The nanobody in this note covers a patch of strands and loops, rich in arginines and aromatic side chains, on a PemK/MazF family toxin from an Actinomycetes type II toxin-antitoxin system. Every structure and outcome here is computed, and none is a laboratory measurement.

Target sequence: MTEIRPWQVWKVWFPYREDPTQGKYRRVIIKEVQSNDCVVIYVTSKIKKNWFPDFVLLKDWGDEGFECASAARCRRLLKIPKTALRDYQGELSPYDRLELQMRYQL

Starting nanobody: QLQLVESGGGLVQAGGSMRLSCAASGFTDDDDVGWHRQAPGKQRELVAKIYRTDTDYDDSVKGRFTISRDNTKNTVYLQMNSLKVEDTAVYYCAAWLFGSRDDEMYWGQGTQVTVSS

Computed backbone of the complex, before any changes:
């Protein structure tokens, strides 16, 4: 079992707001690992810039475990139980880590 | 399903005030909400946006317009003061509703604001 570490990409089940009996897995970026939980950065493939003031495009998404061009929502941090994390997907490149750290002090 | 309901538009004299409202069932602090406007012959432009306590405004409305949120009423407001003729436009509420199926922006139908001199 892969040890959870900052800057890794994992899947989490997100129930739909419209129908919580349904949902889908979404990829998230690990920001901080705590005793029972992780703080994660929300990721979206809806990358039209003018709608999300806090997003950073992930330049190296294809090498990081994402299936399509994606952006981090840098002010959208979520607290997720470690038991809810599934299937390690990859790890952010040094370039994408630096972009998040420099622009949003993550 | 998830619907934005706008209200508050109309006719007002220059120098006057008007408040627009945007309601949706179950707005939360996790929702990104903004007001856009479109004047005749121009492109739709962002006027103000709010996410939690973070607000941002177009330079043309700073100091005159205030966006705010009342979670007890599931409503986001745009308070417009010192209105000018150039503020005349159709005003649209737009939101990203966190956790929605498609992770898409939702738009209201728009409300006309007309500022007369």
């Amino acid at each position: 079992m892969t040890e959870i570490r900052p800057w890794q990409v994992w899947k989490v089940w997100f129930p739909y707001r419209e129908d919580p009996t349904q949902g889908k897995y979404r990829r998230v970026i690990i920001k901080e690992v705590q005793s029972n939980d992780c703080v994660v950065i929300y990721v979206t493939s809806k990358i039209k810039k003018n709608w999300f003031p806090d997003f950073v495009l992930l330049k190296d998404w294809g090498d990081e475990g994402f299936e399509c061009a994606s952006a981090a929502r840098c002010r959208r941090l979520l607290k997720i139980p470690k038991t809810a994390l599934r299937d390690y997907q990859g790890e952010l490149s040094p370039y994408d880590r630096l972009e998040l750290q420099m622009r949003y002090q993550l | 399903q998830l619907q934005l309901v706008e209200s508050g538009g109309g006719l007002v004299q220059a120098g006057g005030s008007m408040r627009l409202s945007c309601a949706a069932s179950g707005f939360t602090d996790d929702d990104d909400v903004g007001w856009h406007r479109q004047a005749p012959g121009k492109q739709r432009e962002l006027v103000a946006k709010i996410y939690r306590t973070d607000t941002d405004y177009d330079d043309s409305v700073k100091g005159r317009f205030t966006i705010s949120r009342d979670n007890t009423k599931n409503t986001v407001y745009l308070q417009m003061n010192s209105l000018k003729v150039e503020d005349t436009a159709v005003y649209y509420c737009a939101a990203w509703l966190f956790g929605s199926r498609d992770d898409e922006m939702y738009w209201g139908q728009g409300t006309q604001v007309t500022v007369s001199s």

Numbering is sequential along each chain, not by an antibody scheme. Residues belong to the nanobody unless assigned to the target. Each step edits the current lead, the best design so far, and is compared with it.

## Step 1: D56Y

D56, in CDR2, has no consistent contact with the target. With tyrosine there, the design ranks about the same, and the edit is not kept. Y56 finds no steady partner either, which probably explains the indifference.

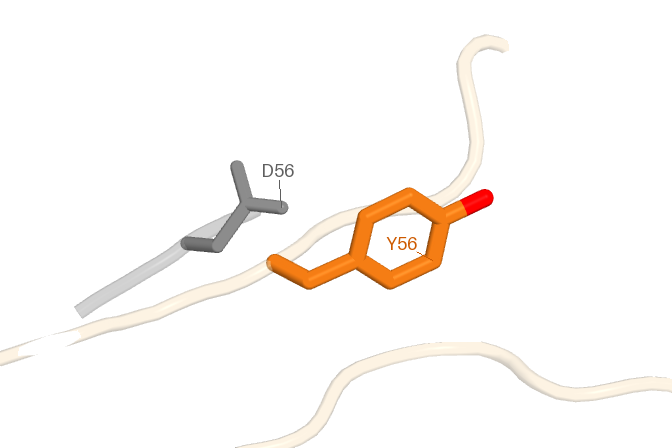
D56Y is shown with the old side chain gray and the new one orange; target residues, blue in close-ups, are too distant to appear. These views use one predicted model apiece and draw its polar contacts as dashes; the description keeps to bonds found in a majority of the models.

## Step 2: Y51F and S100G

Y51 in CDR2 lies against target R75 and R76, while S100 in CDR3 hydrogen-bonds through its backbone to target R26. The ranking hardly moves, so the current lead stays. F51 and G100 preserve these contacts, suggesting that neither hydroxyl is needed for them.

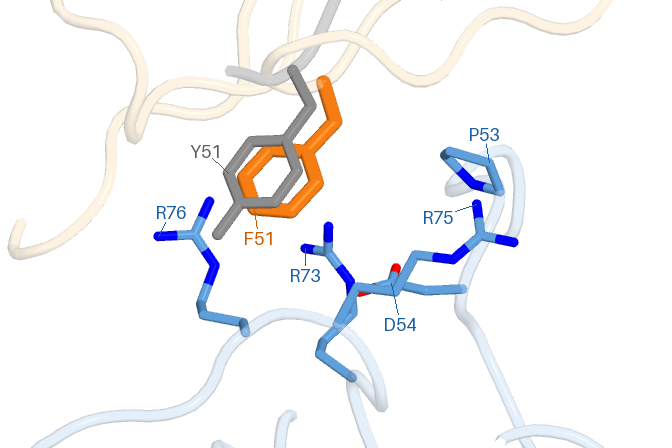
Y51F is shown with target P53, D54, R73, R75 and R76.

## Step 3: R101H and D103S

In CDR3, R101 rests on target Y16 and makes a backbone hydrogen bond to target E18. D103 hydrogen-bonds to target Y42 and T44 and touches target K46. The modelled interaction is essentially unchanged, and neither edit is retained.

H101 keeps the arginine's partners, whereas S103 only grazes target K46. Elsewhere, W96 loses contacts and K49 gains some. Gains may offset losses, but the two edits' effects cannot be separated.

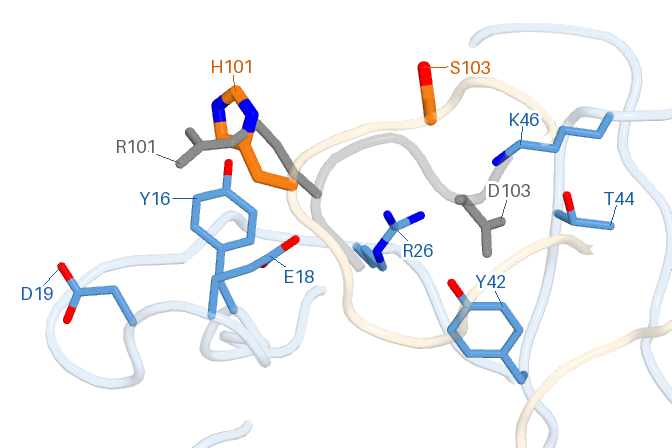
R101H and D103S are shown with target residues including Y16, E18, Y42, T44 and K46.

## Step 4: F98V

The CDR3 residue F98 sets its ring against target Y42, R76 and L78, and its backbone bonds to target R17. Valine ranks lower and is dropped. Its placement is uncertain, so no new contacts can be described, but a short, branched side chain probably cannot span the same surface.

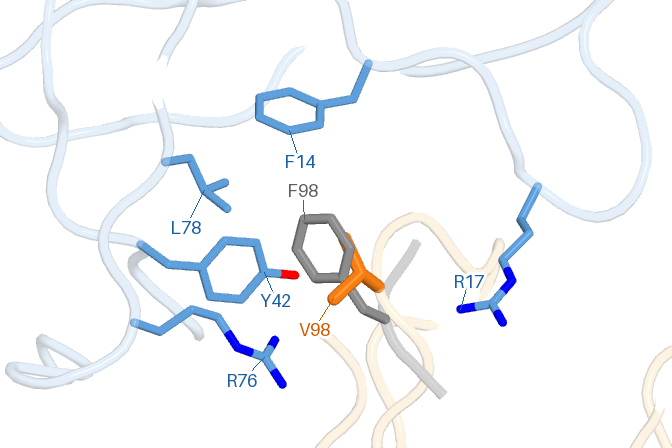
F98V is shown with target F14, R17, Y42, R76 and L78.

## Step 5: D32N

D32, in CDR1, forms salt bridges with target R73 and R76. The asparagine variant is predicted to bind much more weakly and is set aside. N32 cannot be placed reliably. Because asparagine is similar in size but neutral, the likely cause is lost charge pairing with the arginines.

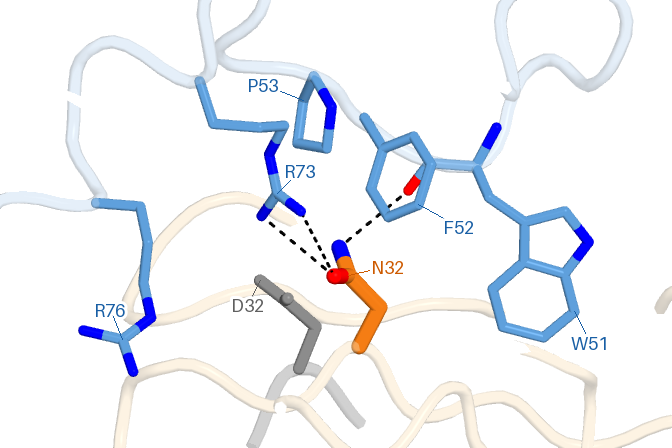
D32N is shown with target W51, F52, P53, R73 and R76.

## Step 6: S100Q

Glutamine replaces S100, whose backbone bonds to target R26. The variant ranks about level with the current lead, which remains. Q100 only brushes target Y16, R17 and E18, and the backbone bond is gone, so that bond seems to contribute little.

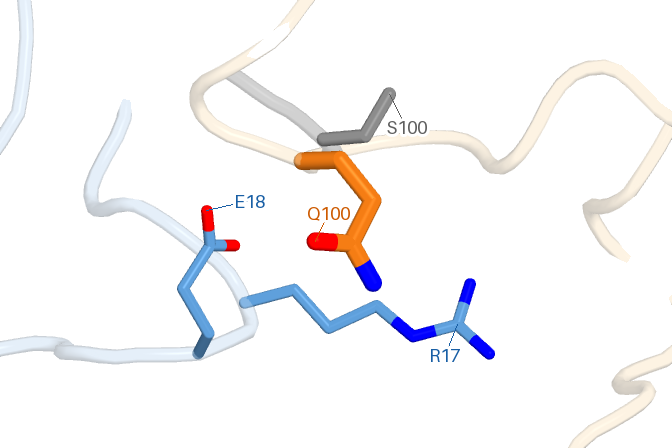
S100Q is shown with target R17 and E18.

## Step 7: Y51F and D56Y

These CDR2 edits replace Y51, which contacts target R75 and R76, and D56, which has no steady partner. Together they rank higher, and the variant becomes the current lead.

F51 keeps its contact with target R76, while Y56 and framework L46 now meet target P53. An aromatic ring against proline is a favorable nonpolar contact and may explain the gain. D56Y made no difference alone, nor did Y51F alongside S100G, so the benefit appears to depend on the combination.

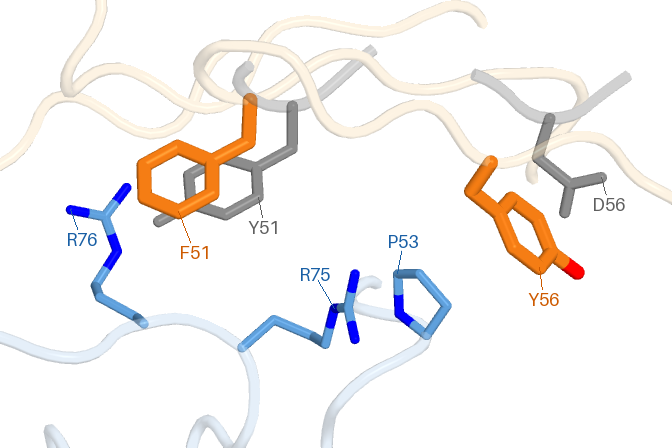
Y51F and D56Y are shown with target P53, R75 and R76.

## Step 8: R52T

R52, in CDR2, makes only glancing contact with target L77 and L78. Threonine is expected to hurt, so arginine stays. T52 just reaches target R76, the adjacent F51 shifts from target R76 to target R75, and K49 leaves target P53. The arginine may therefore matter by positioning its neighbors.

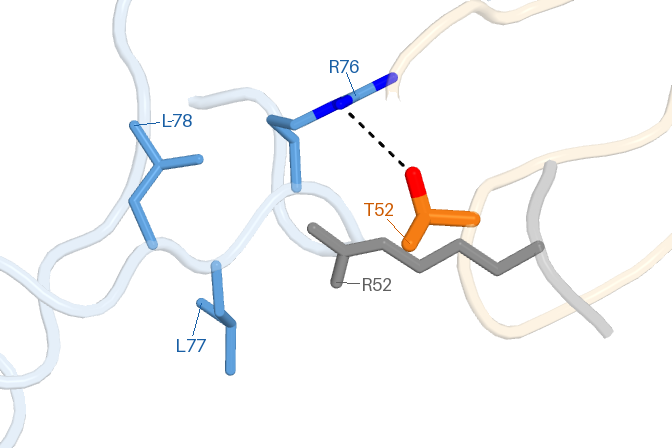
R52T is shown with target R76, L77 and L78.

## Step 9: F98A

In the current lead, F98 nestles among target F14, Y42, R76 and L78. With alanine the modelled interaction gets weaker, and the edit is discarded. A98 retains the backbone bond to target R17 but none of the ring's contacts, and R101 loses its bond to target E18. As with valine, the side chain is probably too small for the site.

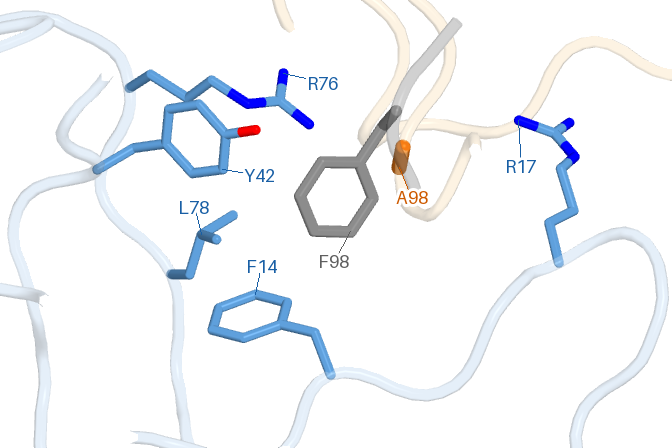
F98A is shown with target F14, R17, Y42, R76 and L78.

## Step 10: K49L

K49, in CDR2, touches target P53 and sits near the likewise positive target R73. The leucine variant is predicted to bind more tightly and takes over as the current lead. L49 still contacts target P53, although L46 no longer does. The likely benefit is removing charge repulsion while keeping a nonpolar surface against the proline.

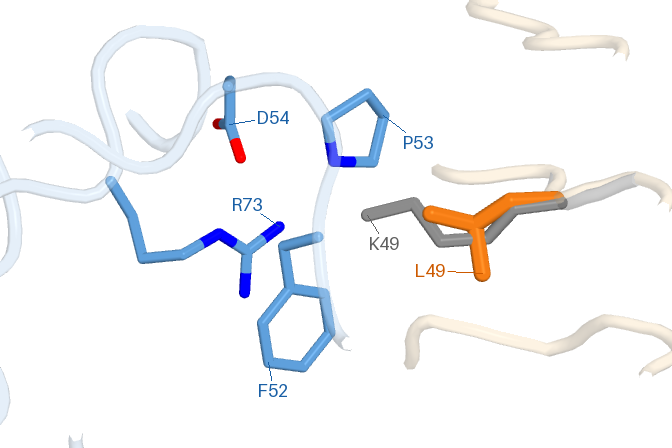
K49L is shown with target F52, P53, D54 and R73.

## Step 11: A95I

A95, at the start of CDR3, makes no lasting target contact. Isoleucine ranks higher and is carried forward. I95 has no steady target partner either; L46 returns to target P53, and G26 loses its backbone bond to target R17. The contacts do not clearly explain the gain, though a larger side chain might brace the base of the loop.

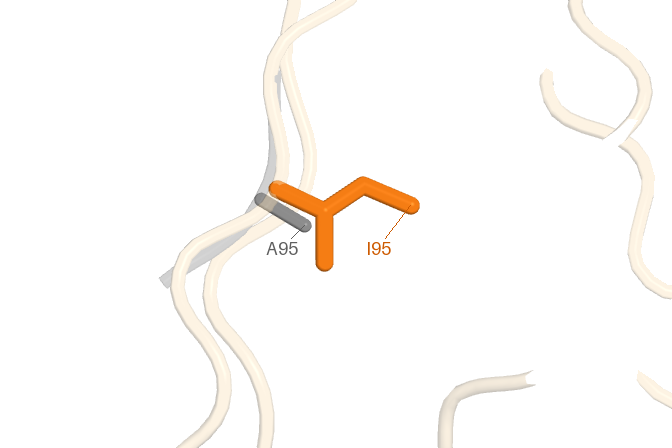
A95I is shown with no target residue near enough to draw.

## Step 12: D103W

D103 now forms a salt bridge with target R26, alongside its contacts with target Y42, T44 and K46. Tryptophan is expected to hurt greatly and is not adopted. W103 leans on target R26 and Y42 but makes none of the polar bonds. Since serine was tolerated in step 3, albeit with another edit and on an earlier lead, bulk in this polar site may matter as well as lost charge.

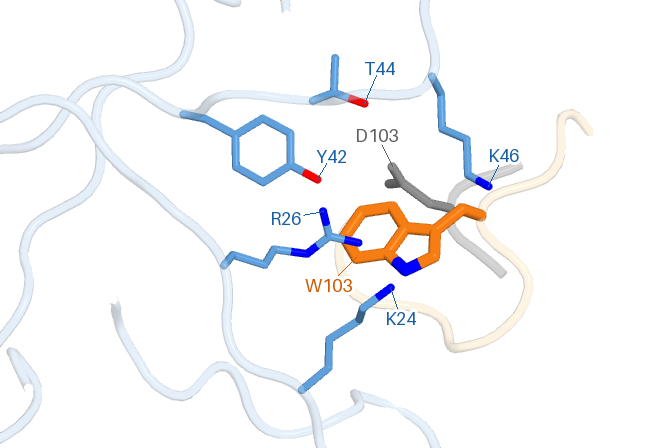
D103W is shown with target K24, R26, Y42, T44 and K46.

## Step 13: F98E

Glutamate replaces the F98 ring that lies against target Y42, R76 and L78. The design ranks far lower, leaving the current lead in place.

E98 gains a salt bridge to target R76 but loses contact with target L78 and the backbone bond to target R17. W96 also separates from target Y42 and R76. A new charge pair apparently cannot repay the loss of aromatic packing and the cost of partly burying a carboxylate.

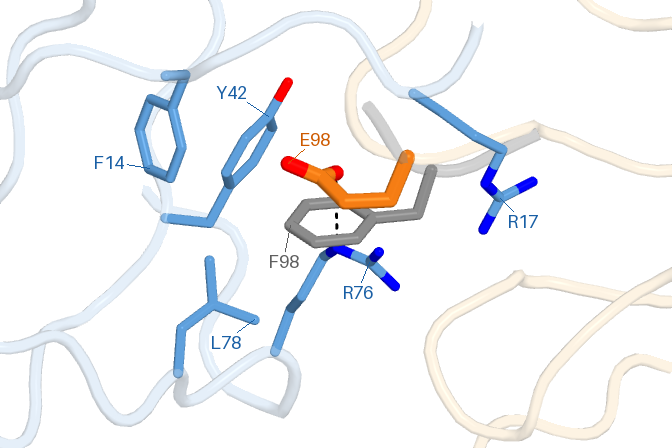
F98E is shown with target F14, R17, Y42, R76 and L78.

## Step 14: G99D and S100E

In CDR3, G99 bonds backbone to backbone with target R17, and S100 now only skims target R17 and E18. The modelled interaction gets much weaker, and both edits are dropped.

D99 loses the glycine's bond and R101 loses its bond to target E18, although the E100 backbone reaches target R26. The loop may need glycine's conformational freedom, or the added acids may repel target E18. Neither edit can be blamed alone.

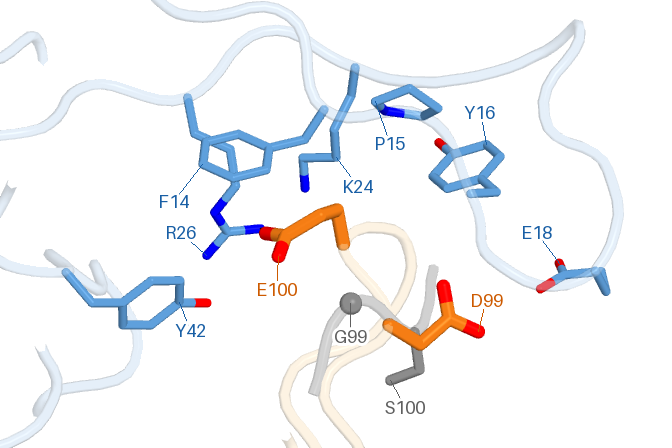
G99D and S100E are shown with target residues including Y16, E18, K24 and R26.

## Step 15: F27M

F27, in CDR1, has only marginal contact with target R17. Methionine ranks lower, so phenylalanine is retained. M27 is similarly peripheral; backbone bonds to the target appear elsewhere, while L46 leaves target P53. These changes offer no clear explanation, though the ring may support the shape of CDR1.

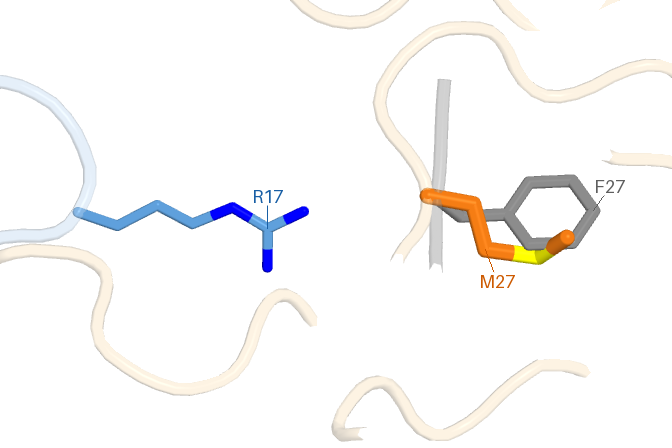
F27M is shown with target R17.

## Step 16: D31L and R101Y

D31 in CDR1 forms a salt bridge with target R17, and R101 in CDR3 contacts target Y16 and E18. This pair is predicted to bind far more weakly and is not kept.

L31 only grazes target R17 and R76, and W96 loses target R76, although D30 picks up a salt bridge to target R17. Y101 preserves the arginine's contacts and adds a backbone bond to target K24. Losing the D31 charge is thus the more plausible cause, but no variant isolates it.

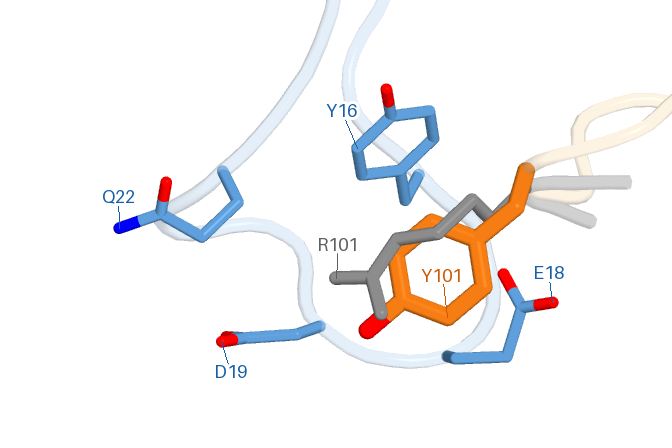
R101Y is shown with target Y16, E18, D19 and Q22.

## The final design

The best design is the lead from step 11, carrying K49L, Y51F, D56Y and A95I. It ranks far higher than the start, and its interface is predicted with moderate confidence.

Final sequence: QLQLVESGGGLVQAGGSMRLSCAASGFTDDDDVGWHRQAPGKQRELVALIFRTDTYYDDSVKGRFTISRDNTKNTVYLQMNSLKVEDTAVYYCAIWLFGSRDDEMYWGQGTQVTVSS

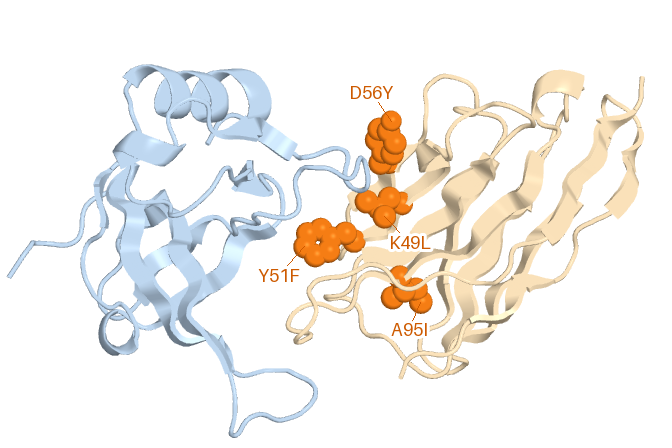
The final complex is shown with the target pale blue, the nanobody pale orange and side chains that differ from the start as orange spheres.

## What the target wants

The predictions favor acidic CDR1 side chains facing the target's arginines: D32 for target R73 and R76 and, less certainly, D31 for target R17. In CDR3 they favor an aromatic F98 against target Y42, R76 and L78, with W96 covering the neighboring aromatic surface. They also appear to prefer glycine at 99 and a small polar residue at 103. Around target P53, nonpolar surface fares best, supplied by L49 and by Y56 in combination with F51. I95, R52 and F27 outrank the alternatives tried, possibly by supporting the loops.

The predictions disfavor neutralizing D32, shrinking or charging F98, placing tryptophan at 103, making both 99 and 100 acidic, and leaving a positive charge at 49 beside target R73. Although this surface is rich in arginine, negative charge is expected to help only at particular positions.